The target is a NIPSNAP domain-containing protein from Pseudomonadota, and the binder is a 64-residue helical minibinder. Every structure and outcome here is computed, not measured, and real binding may differ.

Target sequence: MHQQPKDSILSQIFIELYSYRPAWIALQPDERARFSDGVQAALVELTSNGVEVIGWGFNDLEADRRAPYDFFCIYRVPSFEFQRAFDDAVAASGWHDFFEQHSVSGALAAPAEILAANVALRRPEPHA

Starting binder sequence: MMREDLRELLRRARRDGVPEELVEEAAEIFEKYEDSEDPMYLRYYAFFYGVKLVVAAFKARERR

Here is the predicted structure of the unmutated complex.
Amino acid sequence: MHQQPKDSILSQIFIELYSYRPAWIALQPDERARFSDGVQAALVELTSNGVEVIGWGFNDLEADRRAPYDFFCIYRVPSFEFQRAFDDAVAASGWHDFFEQHSVSGALAAPAEILAANVALRRPEPHA
Amino acid sequence: MMREDLRELLRRARRDGVPEELVEEAAEIFEKYEDSEDPMYLRYYAFFYGVKLVVAAFKARERR
């Protein structure tokens, strides 16, 4: 299935949600630091090549309706296909031995577009 | 020998047109650290080279 190149440009948001696994906590601090140096180098590679790091952050501990994750990473990526390949590389690295991951992603839309879609939802049929 | 998920990364990179030199570089590093006394070395390099391979595949597709 071919994709329009314009649809892949800079509109795709990718959010990784992470929790620390016991194996990460069990590492010595210098072991964690060595791994983290590699992550920083990889981030430079990504940002030099079409990925925007919008930001990373810790998940507020006392937020109402808090998602059960420790920190999050927000990116704008070149396309969904790039995102899928990146996810596979992350998985192959062994990253998930240390962090549980879930993700949210999608193309950005104007709030008005989302609100209109919410209004336009089809009602269930009265009879099955 | 080398983990299957790392082999798949390399196979995908070749299919996507990543320069052979980079694929071979990554493969050599993965093999070098496969049985490392400290498994953190393989994790470090797998992450770093995994990202490099993904970026290179993206660049190869842009040239088409």

The starting design lays two of its helices on the target. Helix 3 does most of the work. Its M40, R43, F47, V51, V54 and F58 run along a largely greasy surface that includes the target's F35, V39, A42, L46, F82, F86 and F98. Helix 1 is a lighter contact: L6 and L9 lean on the target's A92, while R12 forms a salt bridge with its D88. Charged pairs dot the rim, among them binder D38 with target R34 and binder R43 with target D97. The middle helix makes no listed contact.

## Candidate 1: M40->I/F48->L

Both residues are on helix 3. M40 lies against the target's L27, F35 and F98, and F48 against its A41.

A note on the binder: M40->I/F48->L is predicted to make it bind the target better, so this pair becomes the current lead. I40 keeps all three contacts and adds E31; L48 keeps A41 and adds A42. Compact aliphatic side chains probably suit these shallow greasy patches, though the two mutations aren't separated.

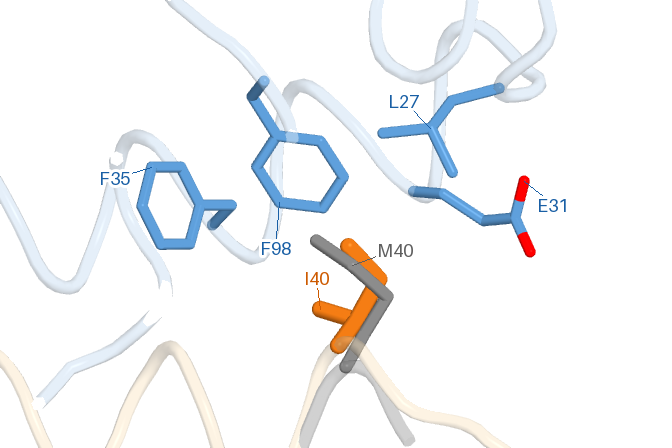
M40->I beside the target's L27, E31, F35 and F98, with the old side chain gray, the new one orange and the target's residues blue. Throughout, dashed lines are the polar contacts of just the one model drawn; the text follows the consensus of the predictions, so the two can differ.

## Candidate 2: D38->E/R43->D

D38, in the loop before helix 3, pairs with the target's R34 but sits near its like-charged E31. R43 forms a salt bridge with D97, hydrogen-bonds to the backbone of G94 and covers F35 and F98.

I'd call D38->E/R43->D a predicted loser for binding the target, and the current lead stays. E38 still pairs with R34, but D43 retains only F35. The likely problem is an acid placed near the target's own acid, D97.

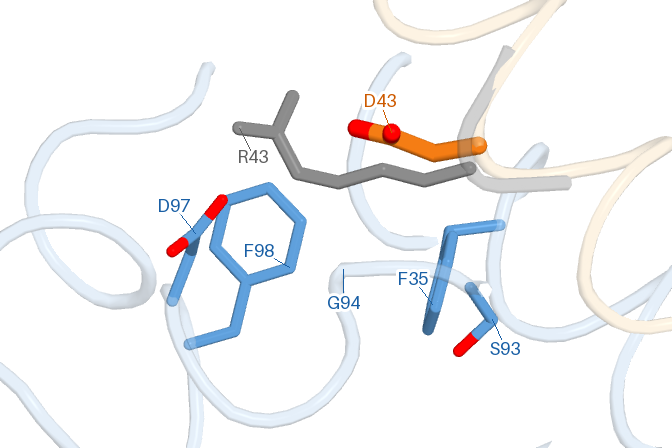
R43->D near the target's F35, S93, G94, D97 and F98.

## Candidate 3: L6->I/K52->N

On helix 1, L6 rests against the target's A92. On helix 3, K52 forms a salt bridge with E45.

Where L6->I/K52->N is made, this binder's predicted affinity falls sharply; the mutations are dropped. The model no longer places the binder confidently, so there are no new contacts to read. Both changes are modest, and the old contacts don't explain so large a loss.

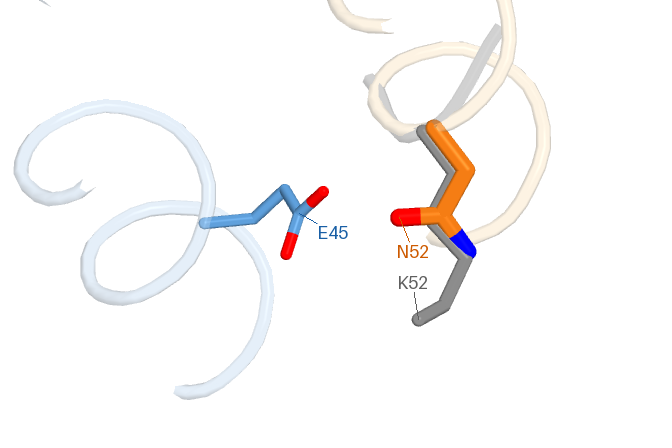
K52->N beside the target's E45.

## Candidate 4: L9->A/Y41->W

L9 on helix 1 sits against the target's A89. Y41, early in helix 3, only grazes R34.

L9->A/Y41->W is likely, relative to the current lead, neutral for binding the target, and it isn't carried forward. A9 loses its steady contact, while W41 now lies against R34. The larger aromatic surface may offset the trimmed leucine, but the pair can't show that.

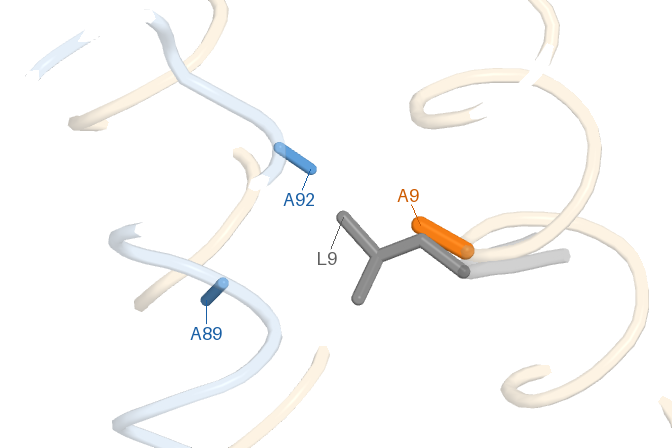
L9->A near the target's A89 and A92.

## Candidate 5: R12->N/K52->V

Here two salt bridges are at stake: R12 with the target's D88, and K52 with its E45.

This pair is predicted to make the binder bind the target no differently, so the lead is unchanged. N12 has no steady contact, and V52 touches E45 without a charge pair. Salt bridges at an exposed rim often add little, because both partners must give up water; that may be the case here.

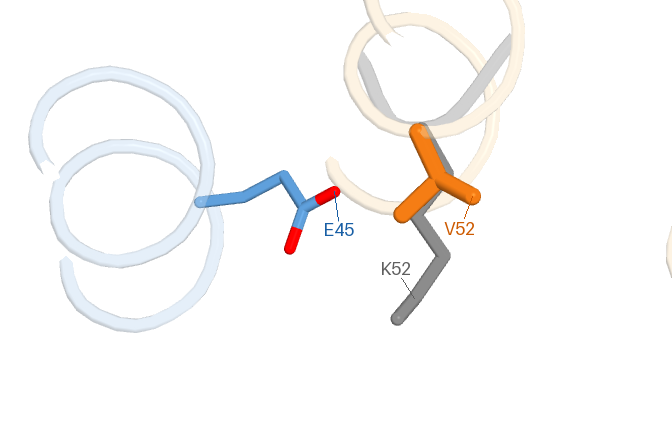
K52->V beside the target's E45.

## Candidate 6: Y41->H/A46->Q

Y41 grazes the target's R34, and the small A46 on helix 3 fits against S93.

I'd call Y41->H/A46->Q a loser for binding the target, as predicted, and the current lead stands. H41 still only grazes R34. Q46 brushes A92 and S93 without settling on either, perhaps because a longer polar side chain is awkward where alanine sat close.

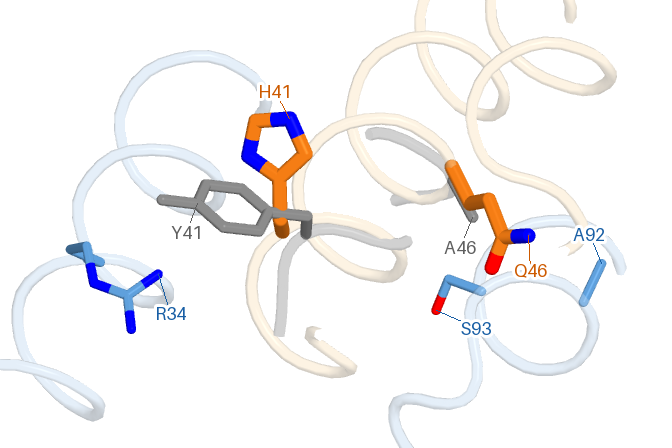
A46->Q and Y41->H with the target's R34, A92 and S93.

## Candidate 7: L48->H/V51->W

Both positions face the target from helix 3: L48 against A41 and A42, V51 against A42, L46 and F86.

Where L48->H/V51->W is made, the binder's modelled affinity drops steeply, and the lead is kept. The binding pose is no longer confident. A likely reason is that tryptophan is too bulky for valine's place and histidine too polar for leucine's, though either could be the main culprit.

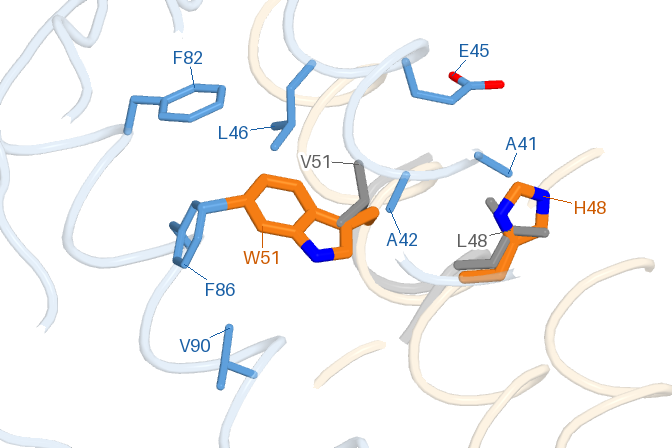
V51->W and L48->H among the target's A41, A42, E45, L46, F82, F86 and V90.

## Candidate 8: L6->F/D38->N/K59->I

L6 touches the target's A92, D38 pairs with R34, and K59, near the end of helix 3, hydrogen-bonds to N49.

L6->F/D38->N/K59->I is likely, relative to the current lead, detrimental to binding the target; nothing is carried forward. F6 still reaches A92, but N38 only brushes E31 and I59 only brushes N49. Losing a charge pair and a hydrogen bond together plausibly accounts for the drop.

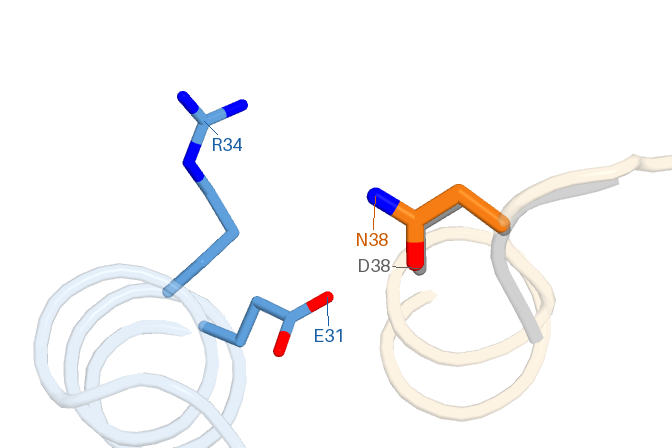
D38->N near the target's E31 and R34.

## Candidate 9: D5->I/L6->K/R61->E

D5 and L6 on helix 1 both touch the target's A92. R61, near the binder's C-terminus, pairs with E81.

The triple change is predicted to make this binder bind the target worse, so the lead holds. I5 covers A91 and A92, but K6 barely reaches A92, and E61 now faces the like-charged E81. That repulsion is a plausible cause, with the buried-side leucine's loss another.

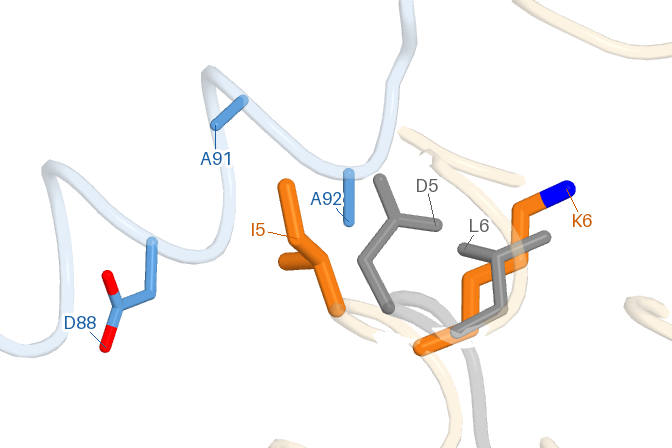
D5->I and L6->K near the target's D88, A91 and A92.

## Candidate 10: R3->L/R43->L

R3 on helix 1 hydrogen-bonds to the backbone of the target's A92. R43 has its salt bridge with D97, its hydrogen bond to the backbone of G94, and contacts with F35 and F98.

I'd call R3->L/R43->L neutral for binding the target, again as a prediction; the lead doesn't change. L3 finds no steady contact, while L43 stays on F35, G94 and F98. Greasy contact may make up for the lost polar ones at 43, whereas the aspartate tried earlier offered neither.

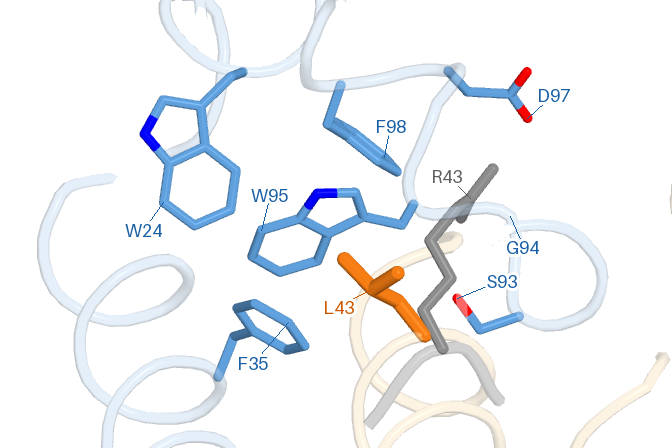
R43->L among the target's W24, F35, S93, G94, W95, D97 and F98.

## Candidate 11: L9->M/I40->Y/K52->L

L9 sits on the target's A89, I40 on L27, E31, F35 and F98, and K52 pairs with E45.

Where L9->M/I40->Y/K52->L is made, this binder's expected affinity slips a long way, and the lead stays put. Again there is no reliable pose to inspect. Tyrosine's bulk and hydroxyl may not suit the greasy spot under I40, but the three mutations aren't separated.

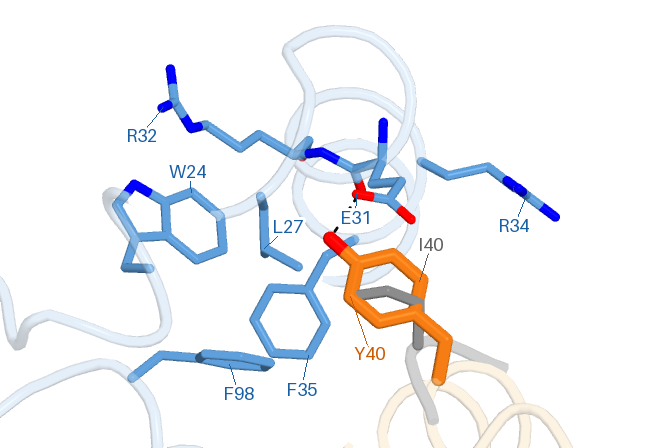
I40->Y near the target's W24, L27, E31, R32, R34, F35 and F98.

## Candidate 12: R3->Y/I40->L/K59->Y

R3 hydrogen-bonds to A92's backbone, I40 covers L27, E31, F35 and F98, and K59 hydrogen-bonds to N49.

R3->Y/I40->L/K59->Y is likely, relative to the current lead, detrimental to binding the target, and it is set aside. Y3 has no steady contact and L40 loses F35, while Y59 keeps its hydrogen bond to N49. Leucine's different branching may fit less well beside F35.

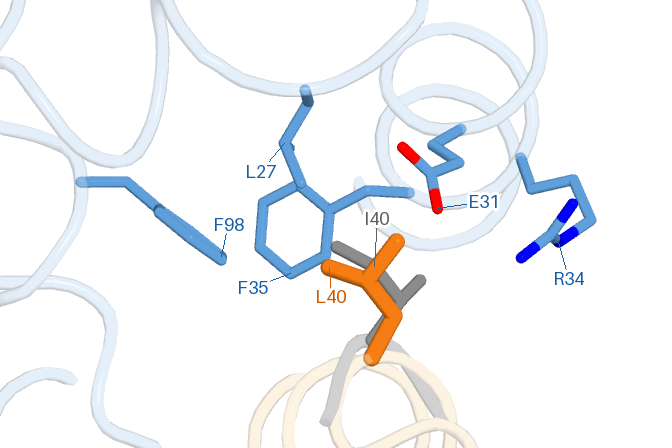
I40->L beside the target's L27, E31, R34, F35 and F98.

## Candidate 13: Y41->F/V55->Y/F58->Y

Y41 grazes R34. Farther along helix 3, V55 lies on N49, and F58 on P78 and F82.

This trio is predicted to make the binder bind the target far worse, and the current lead remains. The pose is lost, so the cause is uncertain; a crowded tyrosine at 55 is one possibility.

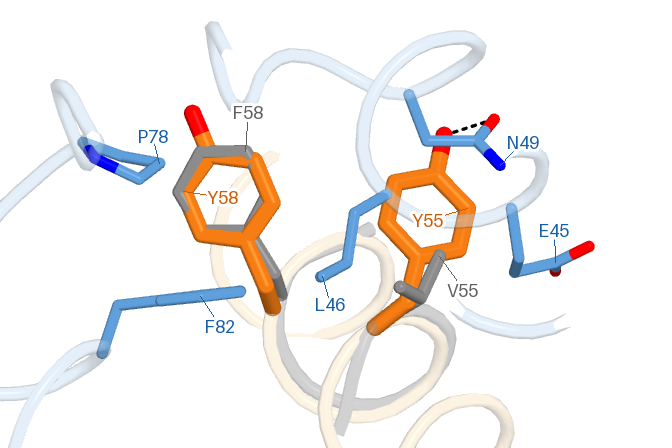
V55->Y and F58->Y with the target's E45, L46, N49, P78 and F82.

## Candidate 14: F47->I/F58->H

F47, midway along helix 3, covers the target's V39, A42, S93 and W95. F58 covers P78 and F82.

I'd call F47->I/F58->H a predicted winner for binding the target, and it becomes the current lead. I47 touches fewer residues, V90 and S93, while H58 keeps both P78 and F82. Contact number doesn't explain the gain; a smaller side chain at 47 may simply fit with less strain.

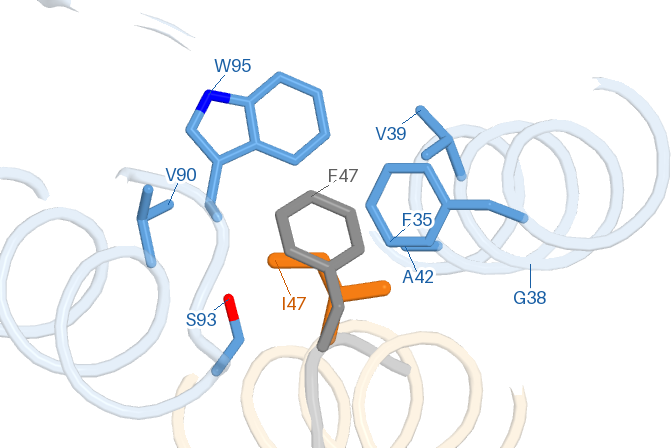
F47->I among the target's F35, G38, V39, A42, V90, S93 and W95.

## Candidate 15: R3->K/L9->H/K52->E

In this lead R3 just grazes A91, A92 and G94. L9 sits on A89, and K52 pairs with E45.

Where R3->K/L9->H/K52->E is made, this binder's predicted affinity slips badly, so the lead is retained. K3 has no steady contact and H9 stays on A89. E52 is now an acid against the target's acid E45, and that repulsion likely contributes.

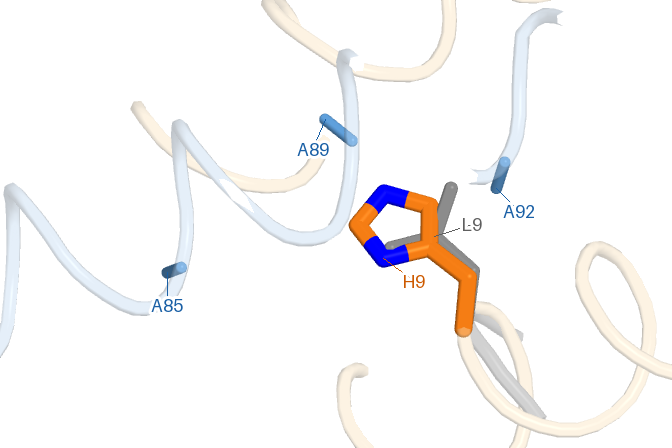
L9->H near the target's A85, A89 and A92.

## Candidate 16: D5->R/R11->E/Y41->E

D5 touches the target's A92, R11 has no steady contact, and Y41 grazes R34.

D5->R/R11->E/Y41->E is likely, relative to the current lead, beneficial for binding the target, by the same predictions, and it is carried forward. R5 keeps A92, E11 stays clear of the target, and E41 still grazes R34. Elsewhere, M2 gains S93 and G94, and P39 gains L27. E41's charge, opposite to R34's, may help, but no single mutation can claim the gain.

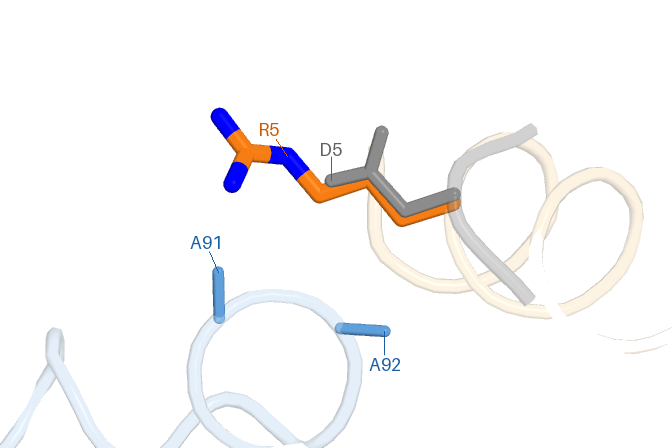
D5->R near the target's A91 and A92.

## Candidate 17: R7->E/V51->I/R61->K

R7 has no steady contact. V51 lies against A42, L46 and F86, and R61 grazes E81 and F82.

The set is predicted to make this binder bind the target no differently, so the lead stays. I51 holds the same three residues, and K61 forms a salt bridge with E81. Isoleucine is only slightly larger than valine, which probably explains why it is tolerated.

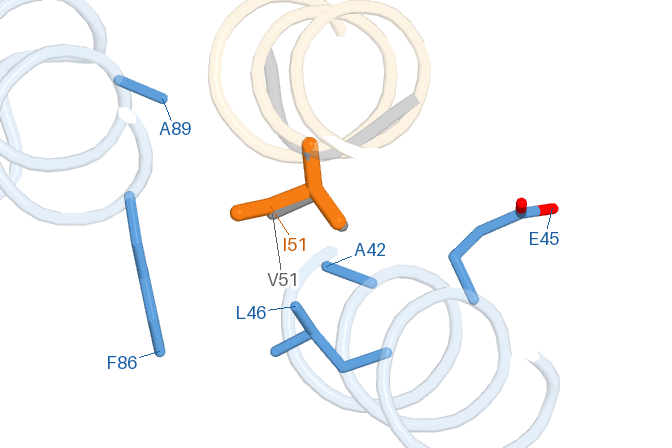
V51->I among the target's A42, E45, L46, F86 and A89.

## Candidate 18: R12->K/H58->Y

R12 pairs with the target's D88, and H58 lies against P78 and F82.

I'd call R12->K/H58->Y neutral for binding the target, as predicted, and it isn't adopted. K12 has no steady contact, while Y58 keeps P78 and F82. Both histidine and tyrosine offer a flat ring there, which may be what matters.

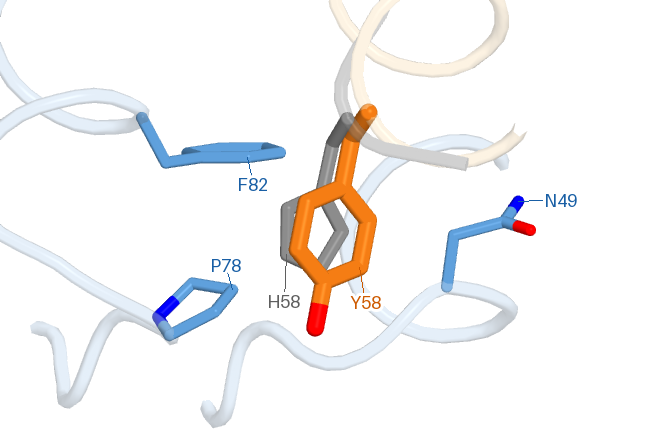
H58->Y beside the target's N49, P78 and F82.

## The best design

The lead set by D5->R/R11->E/Y41->E is the best of the run, and it also carries M40->I/F48->L and F47->I/F58->H. It is predicted to bind far better than the starting design.

Best binder sequence: MMRERLRELLERARRDGVPEELVEEAAEIFEKYEDSEDPIELRYYAILYGVKLVVAAHKARERR

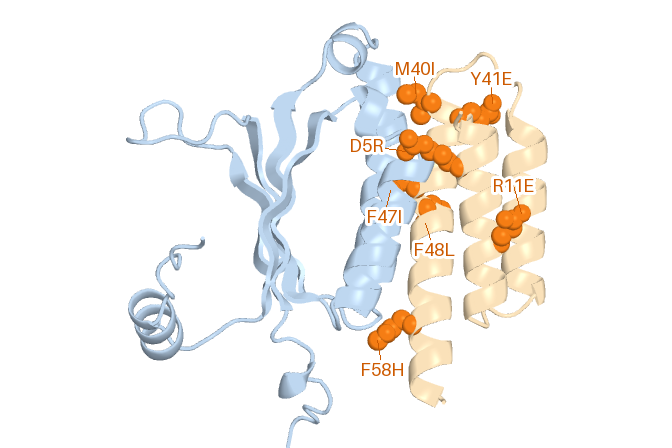
The whole complex, with the target pale blue, the binder pale orange and the side chains that differ from the start as orange spheres.

## What this target wants from a binder

The predictions favor a helix 3 with a compact, greasy face. Isoleucine at 40 and 47, leucine at 48, and valine or isoleucine at 51 suit the surface around the target's L27, F35, A41, A42, L46, F86 and V90. Tyrosine at 40 and tryptophan at 51 appear only in candidates that fare far worse, so bulk there looks risky. Alanine at 46 seems preferable to glutamine, and position 58 accepts a ring over P78 and F82.

On helix 1, leucine at 6 is the safest choice seen: isoleucine, phenylalanine and lysine all come in losing combinations. Position 9 is less clear, since alanine passes but methionine and histidine don't in their sets.

At the rim, charge sign seems to matter more than any one salt bridge. Losing those at 12 and 52 together costs nothing predicted, and leucine can stand in for arginine at 43. Acids facing the target's D97, E45 or E81, at binder positions 43, 52 and 61, are best avoided. Keeping D38 opposite R34 is prudent, since both replacements come in weaker candidates. Most of these mutations were tested in company, so each lesson is a lean, not a rule.